# Mutations in a minibinder designed against a bacterial DUF7710 domain

A phenylalanine, the first of an adjacent pair in a surface loop, marked the binding site on the target, a bacterial DUF7710 domain-containing protein. A 67-residue minibinder was mutated against this site, one variant at a time. All structures and outcomes were computed, and no affinity was measured.

Target sequence: MSETDFVWVFQGERASFPSAIFSSKKSAVQWIEQHNVSGMLSKYPLDVSVYEWSIASGFFKPRKDDHRTSEFIQSFSSACVEDSQYIDGIAVA

Starting binder sequence: DDLKLYNKNRGQVKQLMIALQEKGFTADQITEIANEFLRANGIKSLEIEVDIFEENGKIAYVVRPVR

Predicted structure:
């Protein structure tokens, strides 16, 4: 398994889009605490899709033709993506 | 509009899917329950399809517009 770099993406609780991307969790958390923001912080692989990362990591194996379509790949998610919820700058369970 | 509601609830629906898999529900059963969760939260235009990698129980899923 090759080393994979990750980024930390923040999307506000009532936002339509992400508002910040960080190269480390520490800087993401500092920013979240500094501004007392509410939303989700998610760890995404850099330069690989979640689809490709999931296959390479052993979290998914394509088994059907549908699994190789553009529509499947562009919509793909994995429960192995780390998510952390924040309310007013504080992590919650 | 539904994307905002999904994004608000995506952490909860993810935890629901994980909990169901840990209880032994099949991918088809989890798909049905996850979509019921979306409808209960006012999300009508999106659907989830769940896949479980049998070797390790890891959950993959797609979220896409209903047809």
């Amino acid at each position: 398994m090759s080393e994979t770099d990750f980024v930390w993406v923040f999307q506000g609780e009532r936002a339509s889009f992400p508002s910040a991307i960080f190269s480390s969790k520490k800087s993401a958390v500092q920013w979240i605490e500094q501004h007392n923001v509410s939303g989700m912080l998610s760890k995404y692989p850099l330069d690989v899709s979640v689809y490709e990362w999931s296959i390479a990591s052993g979290f998914f194996k394509p088994r059907k033709d549908d699994h190789r379509t553009s529509e499947f790949i562009q919509s793909f998610s994995s429960a192995c993506v780390e998510d952390s919820q924040y309310i007013d700058g504080i992590a919650v369970a | 509009d539904d994307l905002k509601l999904y994004n608000k609830n995506r952490g909860q629906v993810k935890q629901l899917m994980i909990a169901l898999q840990e209880k032994g529900f099949t991918a088809d059963q989890i798909t049905e329950i996850a979509n019921e969760f979306l409808r209960a939260n006012g999300i009508k235009s999106l659907e989830i399809e769940v896949d479980i990698f049998e070797e390790n129980g890891k959950i993959a899923y797609v979220v896409r517009p209903v047809r």

In the starting model, the binder's second strand paired with the backbone of target S77 and A79. Its first strand lay against the target loop containing that phenylalanine, F59, and its first helix reached target Q11, M40 and D83. Each variant was built on, and compared with, the best design so far. Residues below belong to the binder unless assigned to the target.

## F53N

With F53N, binding was predicted to be better. In the first strand, F53 had packed against target G58, F59, F60 and K61, whereas asparagine hydrogen-bonded to the backbone of target G58 and F59. Salt bridges also formed from E55 to target K61 and from R64 to target D66. The loop's accessible backbone may suit a small amide better than a ring. F53N was carried forward.

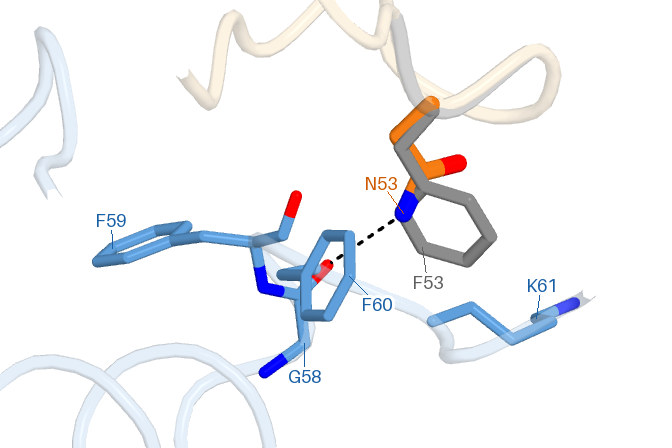
F53N beside target G58, F59, F60 and K61, with the old side chain in gray, the new one in orange and target residues in blue. Only one of the repeated predictions is pictured each time, with dashes for its possible hydrogen bonds; the text counts only contacts that most of the models share.

## N56I

N56I appeared detrimental to predicted binding and was discarded. This loop residue exchanged a hydrogen bond to the backbone of target G58 for packing on target F59. The nonpolar contact apparently did not compensate for the lost bond.

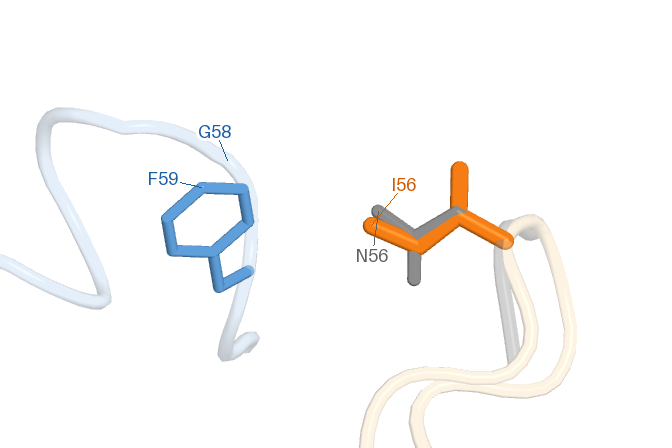
N56I beside target G58 and F59.

## R10I

Carrying R10I, the design was predicted to bind more weakly, and arginine was retained. Both side chains packed on target M40 from the first helix, but K14 lost its hydrogen bond to the backbone of target A79. A short, branched residue may have altered how the helix sat.

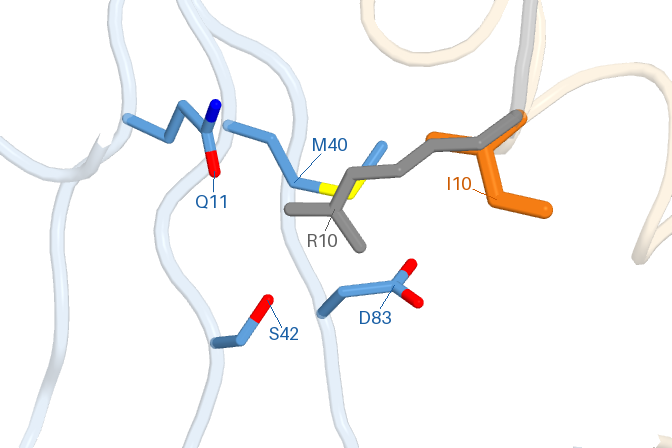
R10I with target Q11, M40, S42 and D83.

## N7P

When N7P was introduced, modelled binding improved. N7 had only grazed target Q11, A15 and S16. Proline packed on target Q11, E13 and M40 and made a backbone hydrogen bond to target Q85. Nearby, Y6 gained packing on target R14, K8 formed a backbone hydrogen bond to target E13, and K4 switched from packing on target S16 to hydrogen-bonding with it. Proline is well tolerated at the start of a helix, and its rigidity may have settled this segment against the target. N7P was kept.

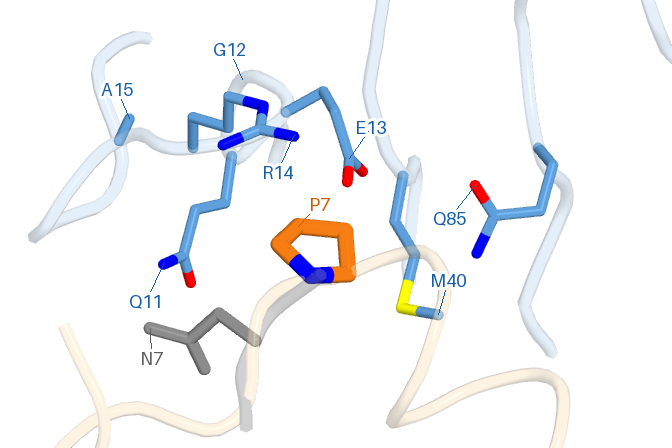
N7P with target Q11, G12, E13, R14, A15, M40 and Q85.

## N53D

N53D appeared unfavorable for computed binding and was not kept. Aspartate formed a salt bridge with target K61 but gave up the hydrogen bonds to the backbone of target G58 and F59. Unlike an amide, a carboxylate cannot donate a hydrogen bond, which may explain why similar size was insufficient.

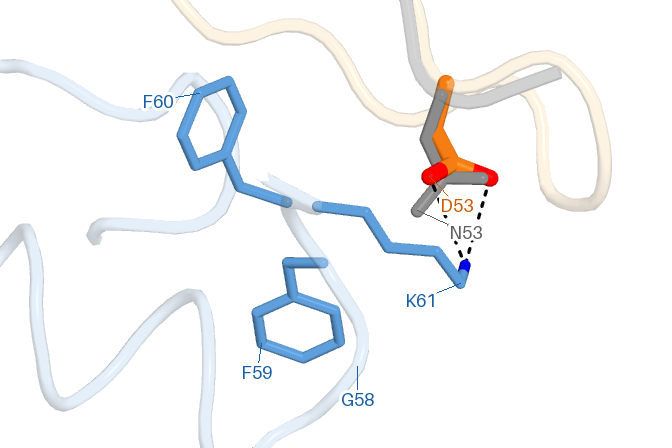
N53D beside target G58, F59, F60 and K61.

## R64Q

Carrying R64Q, the design was expected to bind about as well as the best design so far, which stayed unchanged. In the second strand, R64 had formed salt bridges with target D66 and E71 and packed on target E71 and S75. Glutamine kept the packing on target S75 and hydrogen-bonded to the backbone of target E71, while E49 no longer lay near the like charge of target D66. These changes may have offset the lost salt bridges.

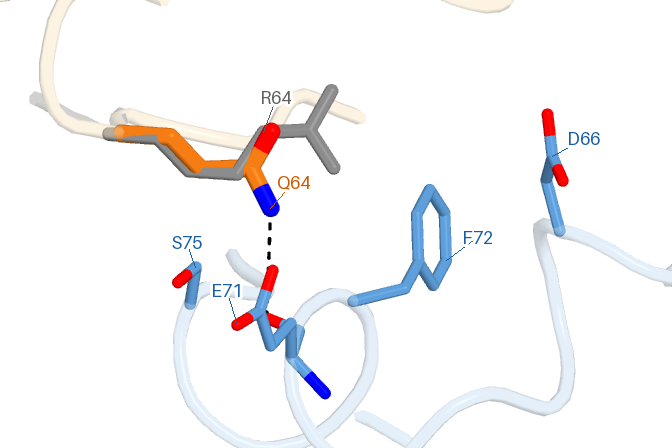
R64Q with target D66, E71, F72 and S75.

## I33A/I59L

With I33A/I59L, binding was predicted to be better, and both mutations were carried forward. Position 33, in the second helix, had no persistent target contact with either side chain. L59 packed on target A79 and paired with its backbone, just as I59 had. The contacts did not explain the gain, and neither mutation was tested alone.

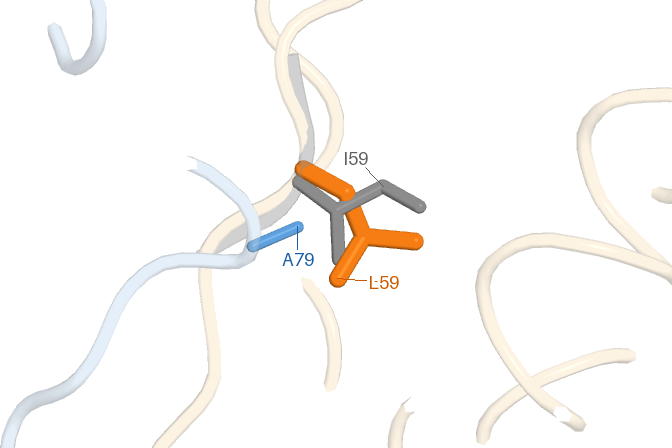
I59L beside target A79.

## V63F

V63F appeared strongly detrimental to predicted binding and was discarded. V63 had paired backbone to backbone with target S75. Phenylalanine retained a backbone hydrogen bond to that residue, but R64 lost its packing on target E71 and S75. Valine favors strand geometry, and the larger ring probably disturbed this end of the pairing.

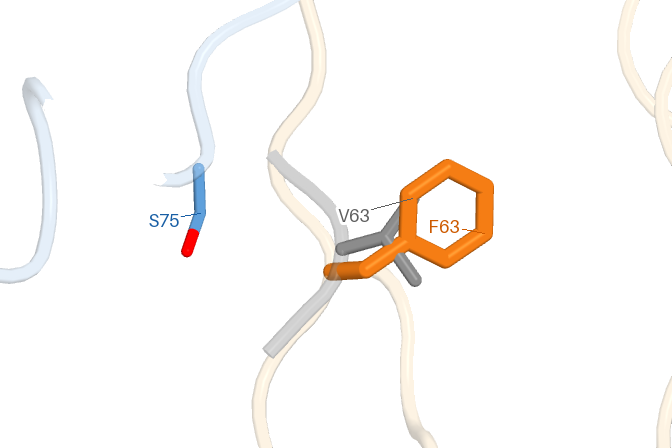
V63F beside target S75.

## N53F

Carrying the reversion N53F, the design was predicted to bind far more weakly, so asparagine stayed. The hydrogen bonds to the backbone of target G58 and F59 disappeared, and the ring packed on target F60, H67 and F72, largely away from its starting location. Despite some new contacts elsewhere, I18 lost its packing on target A79 and D51 on target F60. Accommodating the ring seemed to shift the binder.

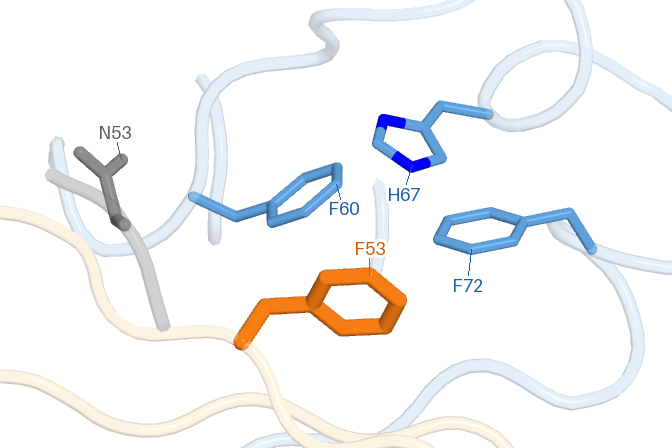
N53F with target F60, H67 and F72, with the old binder superimposed on the new pose.

## R10I with N7P and I33A/I59L in place

When R10I was introduced into the updated design, modelled binding was again poorer, and it was dropped. R10 by now hydrogen-bonded to target Q11 as well as packing on target M40, and isoleucine preserved only the packing. Y6 also lost contact with target A15, and N53 lost its bond to target F59. Nonpolar contact alone seemed insufficient here.

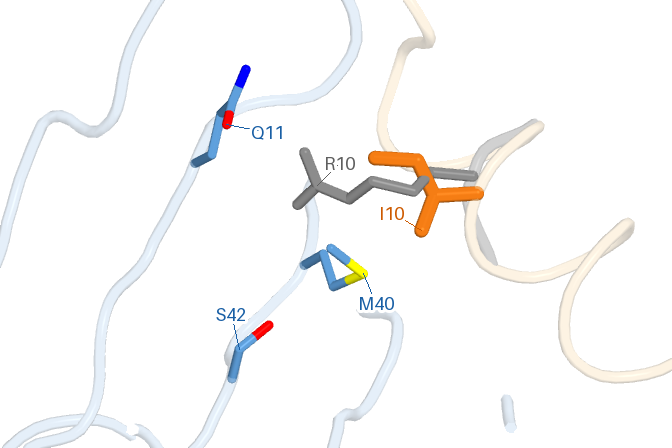
R10I with target Q11, M40 and S42.

## V62T

V62T appeared inconsequential for predicted binding and was not adopted. From the second strand, valine had packed on target F72, S75 and F76. Threonine, similar in shape but polar, kept the first two contacts, suggesting that the third contributed little.

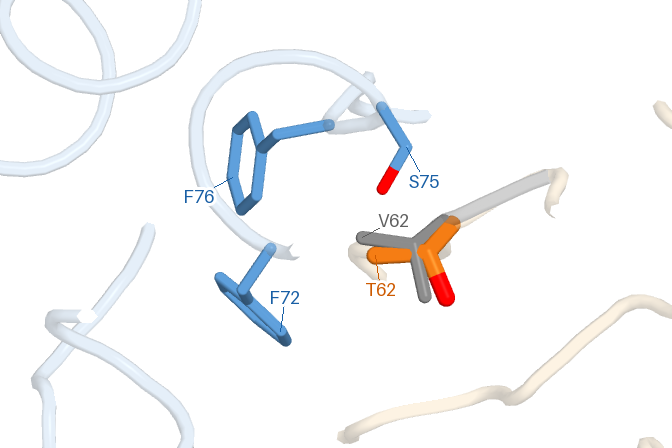
V62T against target F72, S75 and F76.

## K14Y/V63Y

Carrying K14Y/V63Y, the design was expected to bind far more weakly, and both mutations were discarded. K14, in the first helix, had packed on target A79, hydrogen-bonded to the backbone of target V81 and formed a salt bridge with target D83. Y14 only brushed target A79, and Y63 lost the backbone pairing with target S75. P7, R10 and I18 also lost contacts. Either tyrosine could have contributed, since each replaced a residue making specific polar bonds.

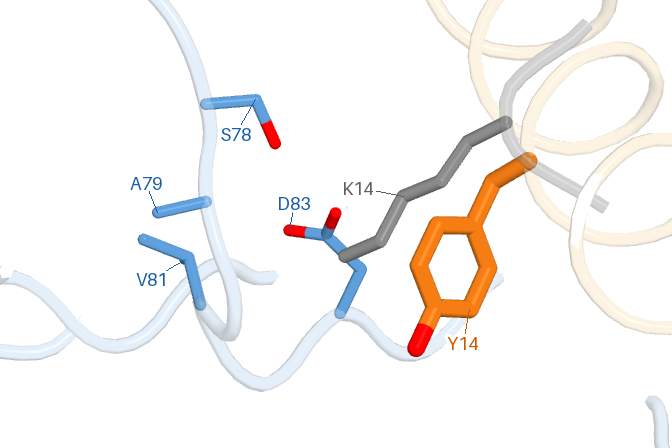
K14Y with target S78, A79, V81 and D83.

## E55W

With E55W, binding was predicted to be poorer, and glutamate was retained. This loop residue had packed on target K61 and formed a salt bridge with it, whereas tryptophan made only marginal contact. Farther away, K4 and Y6 lost contacts, and K8 approached the like charge of target R14. The lysine probably preferred an acidic partner to a neutral ring.

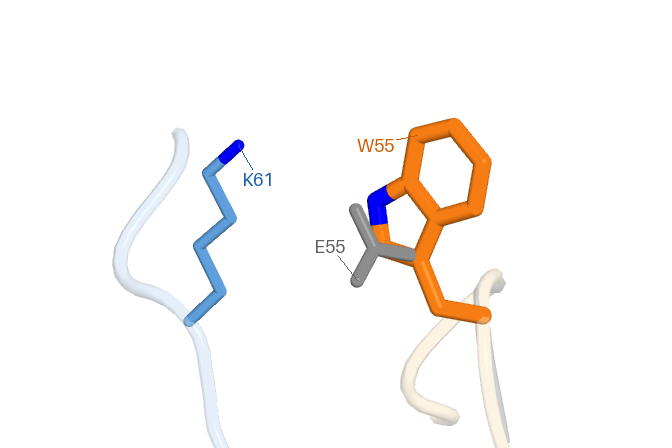
E55W beside target K61.

## T26S/R64K

T26S/R64K appeared detrimental to computed binding and was not kept. Loop position 26 had no stable target contact before or after. K64 lost arginine's salt bridge with target D66 and its packing on target E71, and scarcely reached target S75. Because neutral glutamine had been tolerated, lost packing seemed a likelier cause than the lost salt bridge, although an effect of T26S could not be excluded.

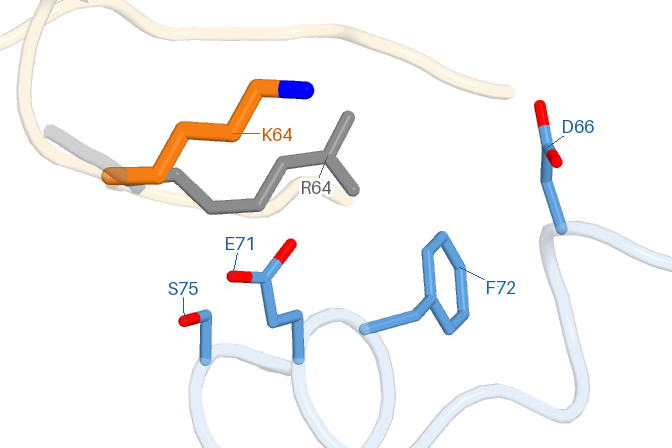
R64K with target D66, E71, F72 and S75.

## P7N/R10F

Carrying P7N/R10F, the design was predicted to bind far more weakly, and the pair was discarded. N7 hydrogen-bonded to the backbone of target A15, replacing proline's contacts with target Q11, E13 and Q85. F10 packed on target M40 and D83 but lost the bond to target Q11, and Y6 left target R14 and A15. The start of the helix seemed to have been reseated, with the share of each mutation unresolved.

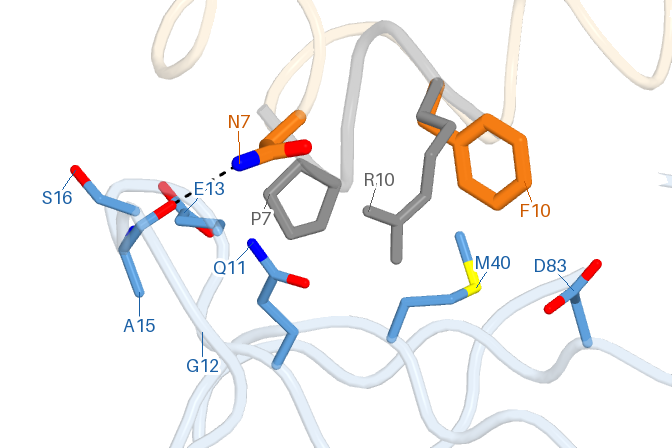
P7N/R10F with target Q11, G12, E13, A15, S16, M40 and D83.

## L59S/Y61V

When L59S/Y61V was introduced, modelled binding was much poorer, and neither mutation was kept. S59 lost both the packing and the backbone pairing with target A79. V61 still paired with target S77 but packed on target A79 instead of target S77 and S78. Y6 and P7 lost contacts too. Shrinking both side chains probably loosened the middle of the interface, though their effects were not separated.

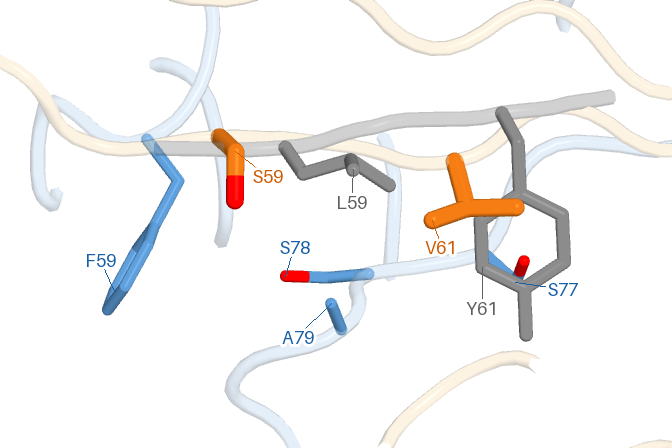
L59S/Y61V with target F59, S77, S78 and A79.

## V62S

V62S appeared neutral for predicted binding, and valine stayed. Like threonine, serine packed on target F72 and S75 but not target F76. E49 gained a salt bridge with target K64, while N53 lost its bond to target F59. Position 62 seemed to tolerate small polar residues despite its aromatic neighbors.

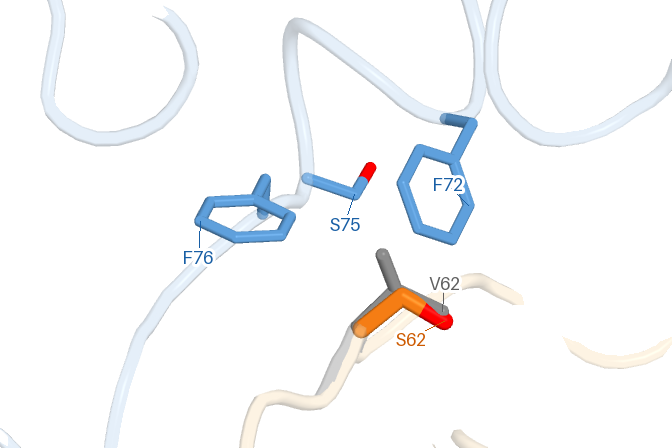
V62S against target F72, S75 and F76.

## R10K

Carrying R10K, the design was expected to bind more weakly, so arginine was retained. Lysine preserved the charge and the packing on target M40 but not the hydrogen bond to target Q11. Together with R10I, this suggested that arginine's reach and guanidinium group mattered beyond charge or packing alone.

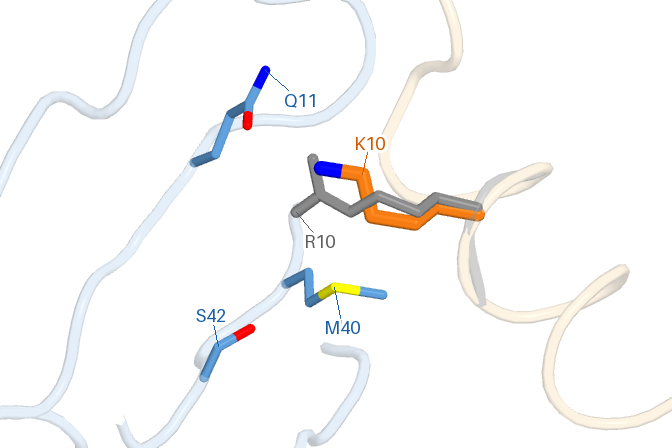
R10K with target Q11, M40 and S42.

## V63H

With V63H, binding was predicted to be poorer, and the mutation was dropped. Histidine kept a backbone hydrogen bond to target S75, but R64 lost its packing on target E71 and S75. The same pattern had accompanied V63F, suggesting that rings fitted poorly here whatever their polarity.

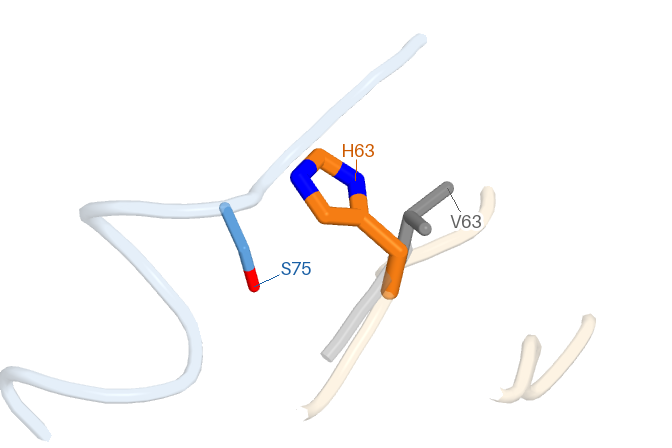
V63H beside target S75.

## The best design and the target's preferences

The best design carried N7P/I33A/F53N/I59L. It was predicted to bind far better than the starting design, and its interface was modelled with confidence.

Final binder sequence: DDLKLYPKNRGQVKQLMIALQEKGFTADQITEAANEFLRANGIKSLEIEVDINEENGKLAYVVRPVR

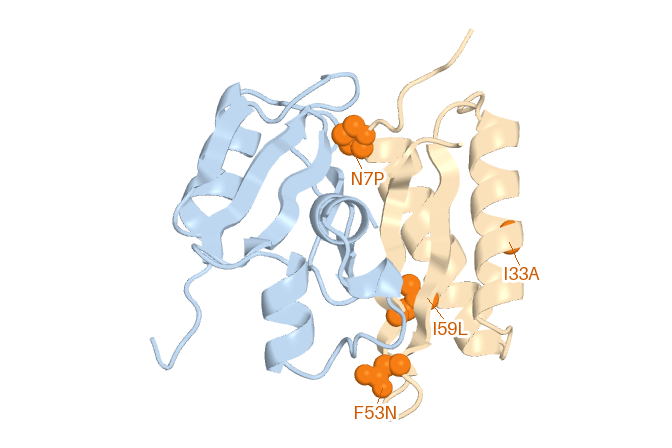
The final complex, with the target in pale blue, the binder in pale orange and side chains that differ from the start as orange spheres.

The predictions favored a binder strand paired through positions 59, 61 and 63 with target A79, S77 and S75. The best design used leucine, tyrosine and valine there, with the benefit of L59 inseparable from that of A33. Along the target loop from G58 to K61, the predictions favored backbone-binding amides at binder positions 53 and 56 and an acid at 55. In the first helix, they favored proline at 7 and arginine at 10, near target Q11 and M40. K14, facing target D83, was also retained, although it was never mutated alone.

Position 62 tolerated small polar residues, and position 64 tolerated glutamine. The changes to avoid, according to the predictions, were rings at 53, 55 or 63, aspartate at 53, isoleucine at 56, isoleucine or lysine at 10, and shrinking 59 and 61 together.